A minibinder and its variants against a Flavobacterium DUF3828 protein

A tyrosine on a helix of the target, a DUF3828 domain-containing protein from Flavobacterium, offered its ring to the first helix of a 71-residue minibinder. The rest of the site combined hydrophobic side chains, exposed backbone and acidic residues. Every structure here was computed, and each change in binding reflects how a structure prediction model rated that variant's interface, with nothing measured.

Target sequence: MKHSTKILVFLFLTLIGCKNTEAEKEMSNLEFEQKVFEQVFINIVDSTYTDKRIYTRIPTKAQENDPDFIAETNAIEKDTLNLIIAVDERFTDVEKLNTKKFIFKDLKELPKVENYTNWTEKYKKFIGVMSFSYITFDKTKKNGSLEVSYRCGVNCGLGYKVYLKKINGKWKVVKIEDTWIS

Starting binder: PSEAVFKALQELYQQLAKTDDTSLLHEIVATEGPIDTKVDGHSFSLDEEEAESLKRAAKFMLRQHRERKAQ

Predicted structure:
């Protein structure tokens, strides 16, 4: 009886380890994709985001050596926390993915505007809109890719192809290709 | 600013963010007259007025880059 109890406890611990591997195999394709996406989402955003507050900031001749303009630009560049990104719908609750650096807003919950101008006026730390395709996996489910886009207004857009690889049990971004500019 | 200037600036910002390499910014600033160049495999053409705007922005980006490194 004591050996049977120890054997059962040992088998339970072994099954917990095997269950992690089998759970990946037993997930539906959609549940698996979503789990992987949530694991890599912040890394994708951090690798592909653009801060419209900075890159649309073209100085005039009067401004390029103006100490007040320079000081304001420095303050914007140093203000790297709570950056607001609107995302298209892939999630029911994007706010769960918030970090110190990024605050995500669901694009559906924003006023419908043609070029996001109202968002810039209402949200000083709004830096753009990002969209994410679903991940396409290979047969091994150890490699994947997705399309990512950034937009900040009319004629303000960037597109990427993002490549993912499972390395040591964790999914990582391994390559980013620029695909379009608009 | 024109669409061509904004597209060029988007590319310069993205290239600097990815690589931290200022050599393209220096090349832009040093170019006289119109610009016909490639950034990260994309080409664009800027007339003289557009090029002046881009050079002014590139010069400013170089200043900000120097200040970040000095901190």
């Amino acid at each position: 009886m004591k050996h049977s109890t120890k054997i059962l406890v040992f088998l339970f611990l072994t099954l917990i380890g095997c269950k992690n591997t089998e759970a990946e195999k037993e997930m539906s394709n959609l549940e698996f994709e979503q789990k992987v996406f949530e694991q890599v989402f912040i890394n994708i955003v951090d690798s592909t985001y653009t801060d419209k507050r900075i890159y649309t900031r073209i100085p005039t001749k009067a401004q390029e050596n103006d100490p007040d303009f320079i000081a304001e630009t420095n303050a914007i560049e140093k203000d790297t926390l709570n950056l607001i990104i609107a995302v298209d719908e892939r999630f029911t609750d994007v706010e769960k993915l918030n970090t110190k650096k990024f605050i995500f807003k669901d694009l559906k919950e924003l006023p419908k505007v043609e070029n996001y101008t109202n968002w810039t006026e209402k949200y000083k730390k709004f830096i753009g809109v990002m969209s994410f395709s679903y991940i396409t996996f290979d047969k091994t489910k150890k490699n994947g890719s997705l399309e990512v886009s950034y937009r900040c207004g009319v004629n303000c857009g960037l597109g990427y192809k993002v490549y993912l690889k499972k390395i040591n049990g964790k999914w990582k971004v391994v390559k980013i290709e620029d695909t379009w500019i608009s | 600013p024109s669409e061509a200037v904004f597209k060029a600036l988007q590319e310069l910002y993205q290239q600097l963010a990815k690589t931290d390499d200022t050599s393209l910014l220096h090349e832009i600033v040093a170019t006289e007259g119109p610009i016909d160049t490639k950034v990260d495999g994309h080409s664009f053409s800027l007339d003289e007025e557009e090029a002046e705007s881009l050079k002014r922005a590139a010069k400013f980006m170089l200043r900000q880059h120097r200040e970040r490194k000095a901190q």

At the start, binder helix 1 lay against target Y55, I58 and I181 and reached D178. Binder helix 3 followed the target from P59 to E77. Each variant was made from, and compared with, the best design up to that point, called the parent.

L9V, in helix 1, raised predicted affinity and became the parent. Both leucine and valine rested against target I58, while binder Q14 gained a contact with target L158. The shorter side chain may have let the helix settle closer to the target.

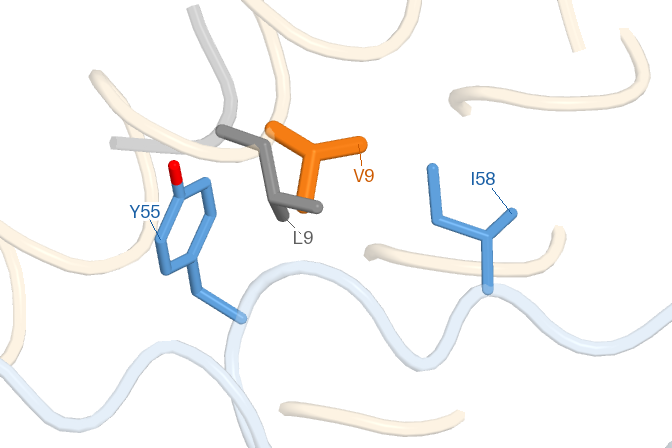
L9V is shown beside target Y55 and I58, with the old side chain gray, the new one orange and target residues blue. These views use one predicted model apiece and draw its polar contacts as dashes; the text counts only contacts that most of the models share.

V9D, D40L and R63M together gave much lower predicted affinity, so the parent stayed. In the parent, V9 touched target I58, R63 in helix 3 touched target I70, and loop residue D40 sat near the like charge of target D178. The variant could not be placed reliably, leaving its contacts unknown. A carboxylate beside isoleucine is plausibly costly, but any of the mutations could have contributed.

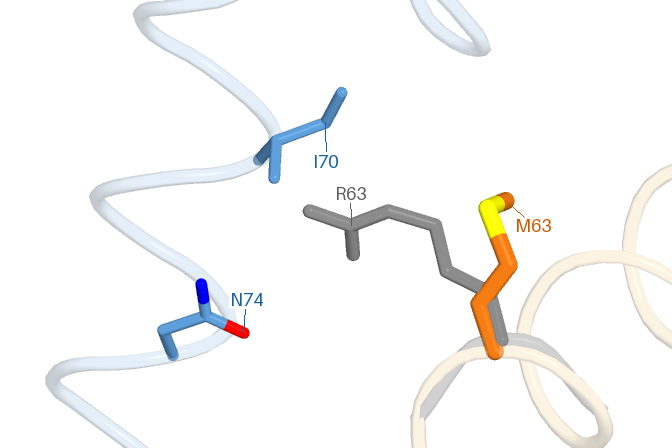
R63M is shown near target I70 and N74, with the variant laid onto the earlier design's pose.

With D40W and R56S, predicted affinity was lower, and both were dropped. Binder R56, in helix 3, had hydrogen-bonded to the backbone of target P59, lain along T60 and K61, and formed a salt bridge with E64. The variant's binding position was uncertain. Serine is probably too short to replace those interactions, and tryptophan may have crowded the loop.

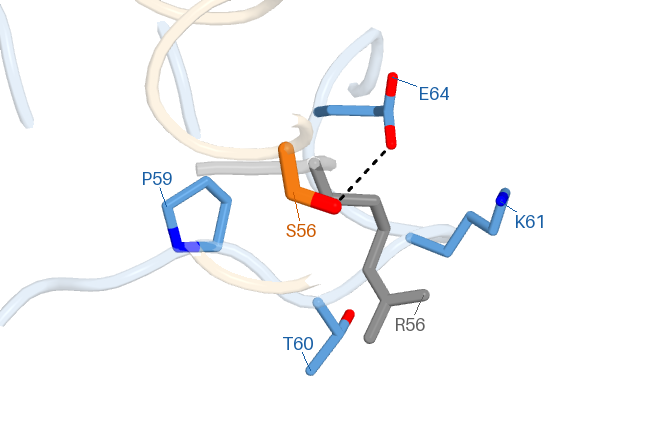
R56S is shown with target P59, T60, K61 and E64.

Predicted affinity was higher with K18R and D40A, which were carried forward. At position 18 in helix 1, arginine kept lysine's salt bridge to target D178 and added contact with I176. Alanine sat against D178 where aspartate had brought a like charge, and binder Q14 reached target Y160. Relief of repulsion is a likely contributor, although the mutations were not tested apart.

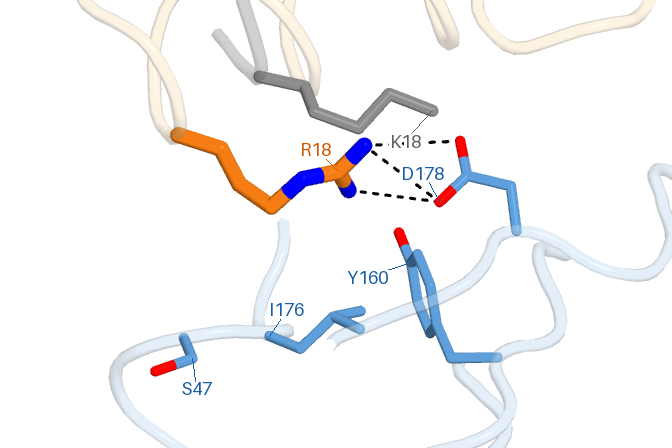
K18R is shown with target S47, Y160, I176 and D178.

P1F and E3R, at the binder's N-terminus, lowered predicted affinity and were not kept. Phenylalanine met target I58 as proline had, and arginine hydrogen-bonded to target N155, which glutamate had only grazed. Farther away, binder Y13, Q14 and H42 lost contacts with target T50, Y160 and W180, respectively. The local gain may have come with an unfavorable shift of the whole binder.

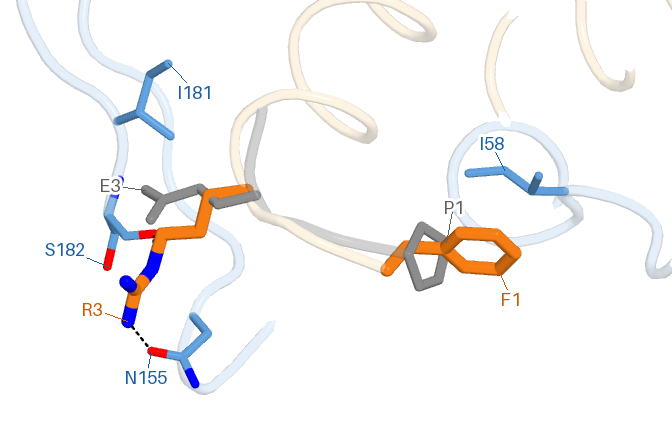
E3R and P1F are shown near target I58, N155, I181 and S182, with the old binder laid onto the new pose.

For V9I with R63L, predicted affinity was far lower, and the parent remained. Binder V9 had touched target I58, while R63 had hydrogen-bonded to target N65 and leaned on I70. No dependable arrangement emerged for the variant. Leucine's side chain cannot make that hydrogen bond, and isoleucine restores bulk at position 9, so either could have mattered.

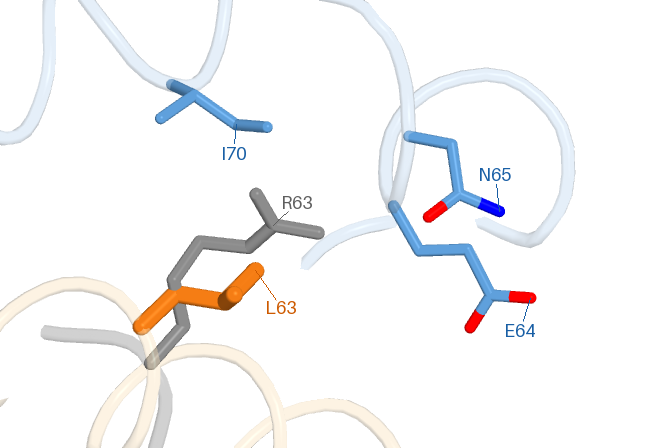
R63L is shown beside target E64, N65 and I70.

Combining Y13R, Q14L and R63M lowered predicted affinity sharply, and the variant was set aside. Binder Y13 had nestled against target T50, I54 and Y55, and Q14 had hydrogen-bonded to target T50 while touching L158 and Y160. The new complex was too uncertain to interpret. The mutations removed an aromatic ring and the hydrogen-bonding groups of Q14 and R63, probably weakening the hold of both helices.

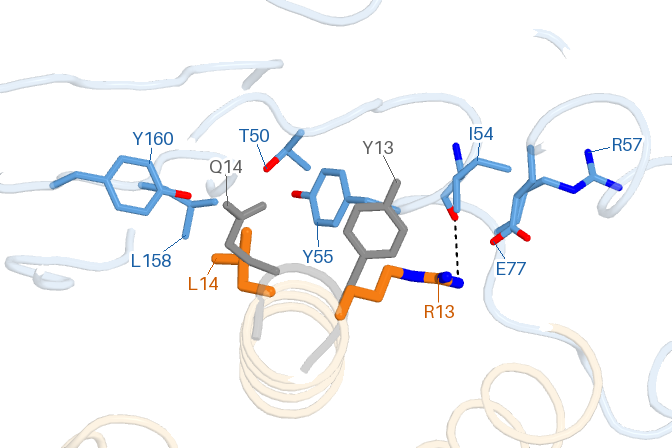
Q14L and Y13R are shown with target residues including T50, I54, Y55, L158 and Y160.

F6V and K59R yielded higher predicted affinity and a new parent. In helix 1, valine kept phenylalanine's contact with target I58 but gave up target T56. In helix 3, arginine formed a salt bridge with target E64, where lysine had found no consistent partner. Either the smaller hydrophobic residue or the new charge pair could explain the gain.

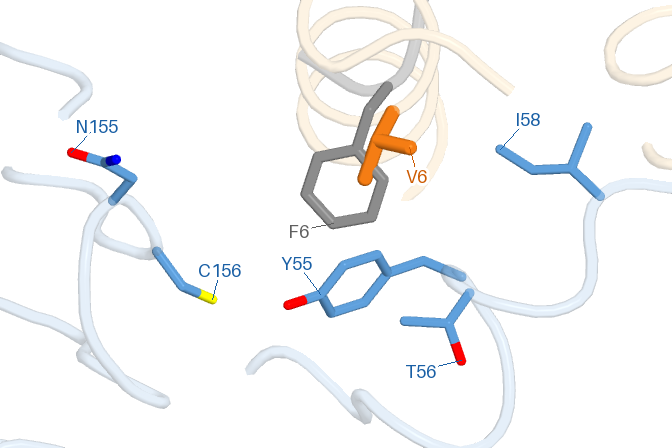
F6V is shown among target Y55, T56, I58, N155 and C156.

The pairing of Q10Y and R18F had lower predicted affinity and was discarded. At position 10 in helix 1, tyrosine still touched target Y55 and L158, but hydrogen-bonded to T50 where glutamine had bonded to Y55. Phenylalanine lost arginine's salt bridge to target D178 and only brushed I176. Losing a positive partner for that acid is a plausible cost.

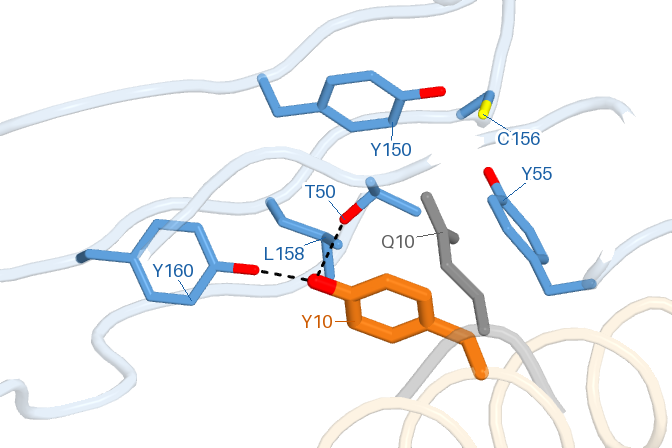
Q10Y is shown with target T50, Y55, Y150, C156, L158 and Y160.

Predicted affinity rose with A17K and F60L, and both joined the parent. Alanine in helix 1 had made no lasting contact, whereas lysine reached the backbone of target D46 and Y49. Leucine in helix 3 kept target P59 but lost phenylalanine's contacts with F69, I70 and T73. The new hydrogen bonds might have offset that loss, or the smaller residue might simply have fitted better.

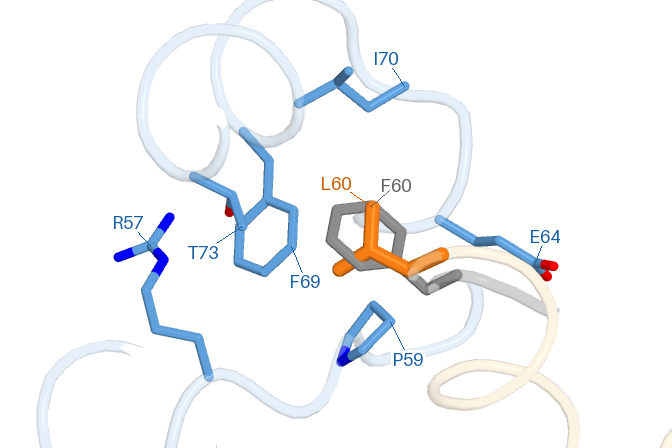
F60L is shown with target residues including P59, F69, I70 and T73.

Q10K, E11L and A40G gave higher predicted affinity and were all retained. Lysine stayed against target Y55 and L158, added I181, and hydrogen-bonded to the backbone of G157 and S182. That setting suits a hydrocarbon stem ending in a hydrogen-bond donor. Leucine removed another negative charge near target D178 and touched both L158 and I181, while glycine scarcely reached D178. Binder Q14 also gained a hydrogen bond to the backbone of target S47, and binder Q15 one to D178.

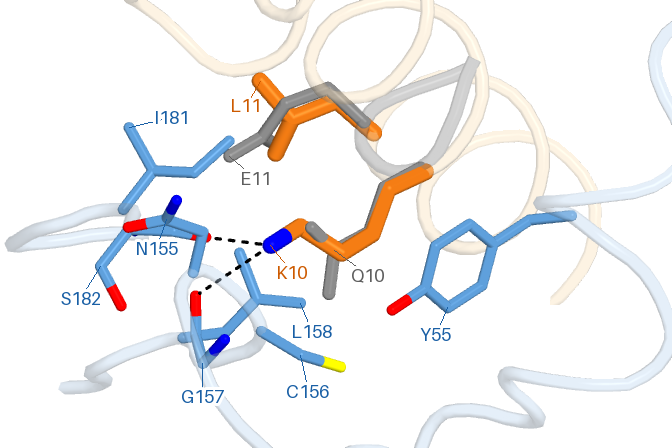
Q10K and E11L are shown with target residues including Y55, G157, L158, I181 and S182.

After K7F and R68H, predicted affinity was lower, leaving the parent in place. Phenylalanine in helix 1 kept target I181 but lost S182, and histidine in helix 3 gave up arginine's salt bridge to target E77. Histidine is shorter and mostly uncharged, which probably suits that acid poorly. The hydrogen bonds just gained by binder Q14 and Q15 also disappeared.

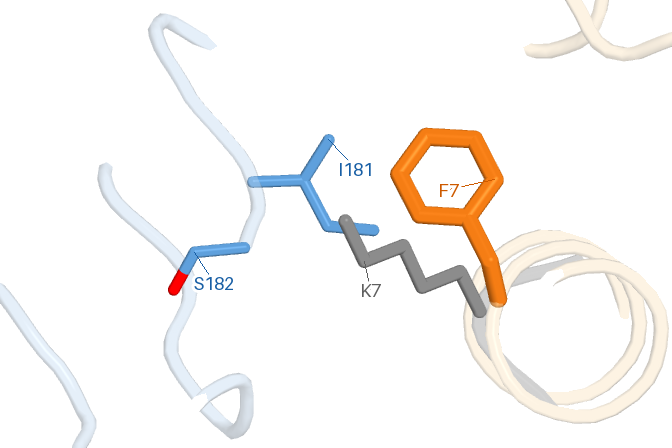
K7F is shown next to target I181 and S182.

G40A alone left predicted affinity about the same, so glycine stayed. Alanine restored fuller contact with target D178 to no evident benefit. This reversal suggests that the earlier gain from Q10K, E11L and A40G came from one or both helix mutations.

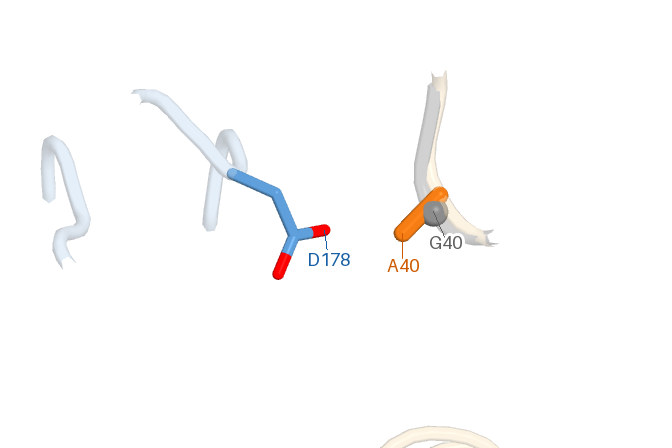
G40A is shown beside target D178.

A variant carrying K10W, H42L and R56N showed lower predicted affinity and was not adopted. Tryptophan spread over more of the target, including T50, Y150 and C156, but lost lysine's backbone hydrogen bonds. Leucine, in binder strand 2, kept target W180 and I181 and added T179. Asparagine preserved the bond to target P59 but fell short of E64. The broader packing apparently did not repay the lost interactions.

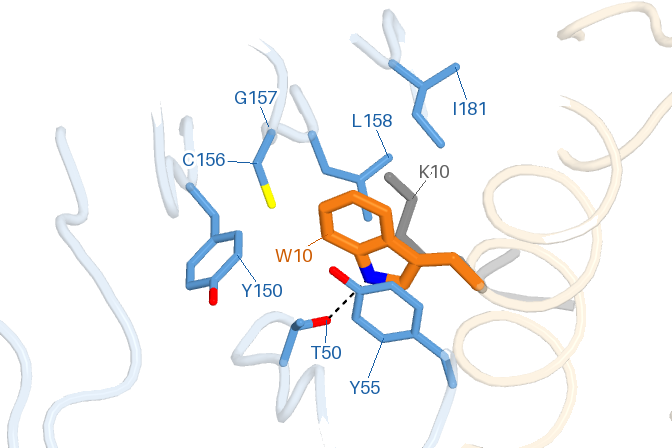
K10W is shown among target T50, Y55, Y150, C156, G157, L158 and I181.

Predicted affinity was essentially unchanged by K17V and R59K, and the parent was kept. Valine exchanged lysine's backbone hydrogen bonds for contact with target Y49, while lysine at binder position 59 now maintained the salt bridge to target E64. Unless opposing effects cancelled, neither K17 nor R59 was uniquely required, a caution against crediting them with the earlier gains.

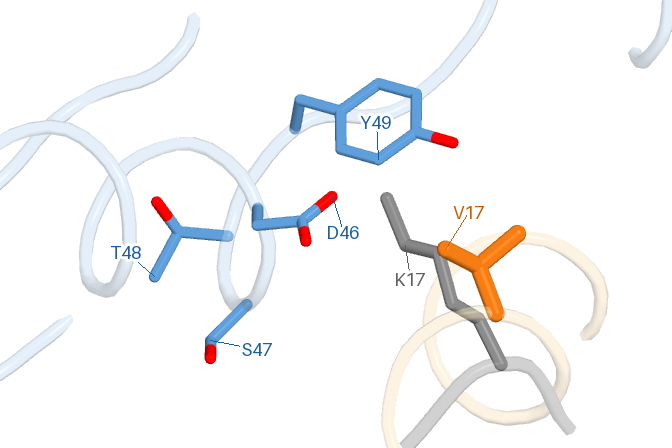
K17V is shown with target D46, S47, T48 and Y49.

K10F with H42N brought predicted affinity down and went no further. Phenylalanine touched target T50, Y55, Y150 and L158, but its ring could not replace the hydrogen bonds to G157 and S182. Asparagine kept target I181 and lost W180. Every aromatic residue tried at position 10 thus accompanied a decline, though always alongside other mutations.

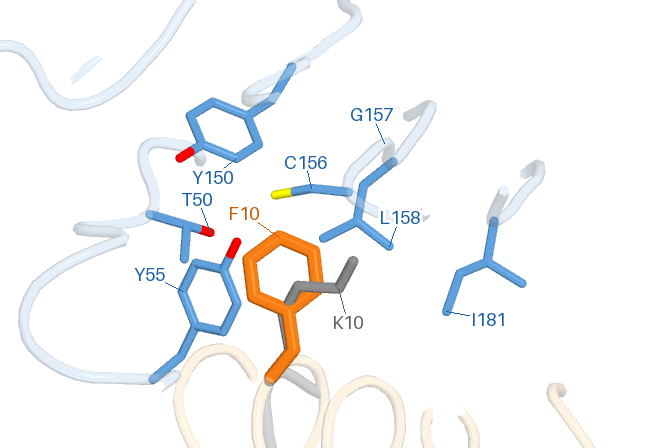
K10F is shown with target residues including T50, Y55, Y150, G157 and L158.

S53R and E67S, both in helix 3, made little difference to predicted affinity and were not carried forward. Binder S53 had only skimmed target I58, whereas arginine hydrogen-bonded to the backbone of I58 and P59. At position 67, serine lost glutamate's hydrogen bond to target N74. The effects may have balanced, or both may have been small.

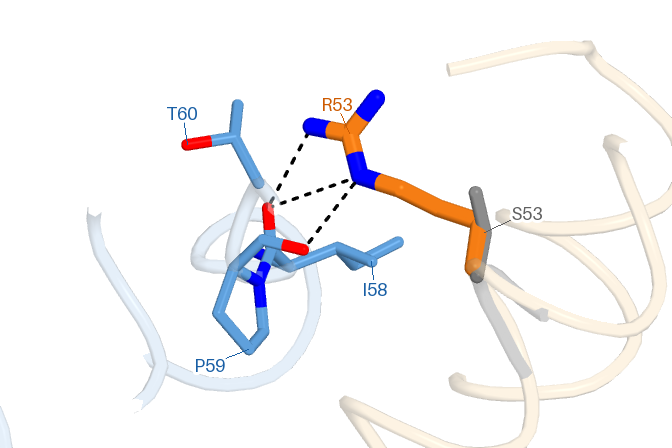
S53R is shown alongside target I58, P59 and T60.

With Q14F and Q64R, predicted affinity fell, and the parent stood. Phenylalanine kept contact with target T48 and Y160 but lost the hydrogen bond to the S47 backbone. Arginine in helix 3 gained a salt bridge to target E77 and touched T73 and N74. Since those additions look favorable, losing the glutamine at position 14 is the likelier cause, though it was not isolated.

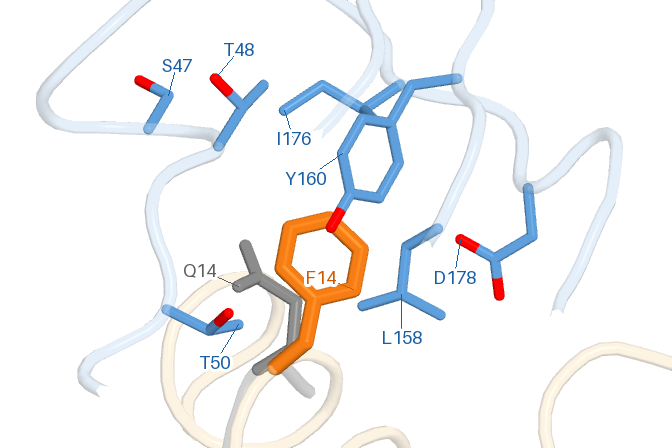
Q14F is shown with target residues including S47, T48 and Y160.

The best design overall carried F6V, L9V, Q10K, E11L, A17K, K18R, D40G, K59R and F60L. Its predicted affinity was far higher than that of the start, and its interface was modelled with confidence.

Final binder: PSEAVVKAVKLLYQQLKRTDDTSLLHEIVATEGPIDTKVGGHSFSLDEEEAESLKRAARLMLRQHRERKAQ

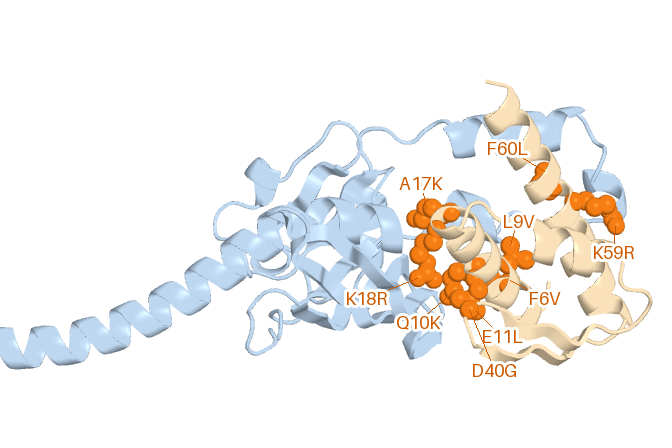
The whole final complex is shown with the target pale blue, the binder pale orange and side chains that differ from the start as orange spheres.

Along binder helix 1, the predictions favored small hydrophobic residues at positions 6 and 9 near target Y55 and I58, with L9V the only gain traced to a single mutation. They favored lysine at 10 to reach the target backbone, leucine at 11 against target L158 and I181, and keeping binder Y13 and Q14. Position 17 appeared to accept lysine or valine. Around target D178, the preferred designs had arginine at 18 and glycine or alanine at 40, while binder H42 lay against target W180 and I181.

Along helix 3, the predictions favored long basic side chains: binder R56 at the backbone of target P59, arginine or lysine at 59 facing target E64, R63 at target N65 and I70, and R68 facing target E77. Leucine sufficed at 60. They disfavored acids near target D178, aromatic residues at 10, and hydrophobic replacements for Q14 or R63, the latter replaced in every variant with a large drop. Those warnings all rest on combined mutations, so they describe trends in the predictions and leave each residue's individual effect open.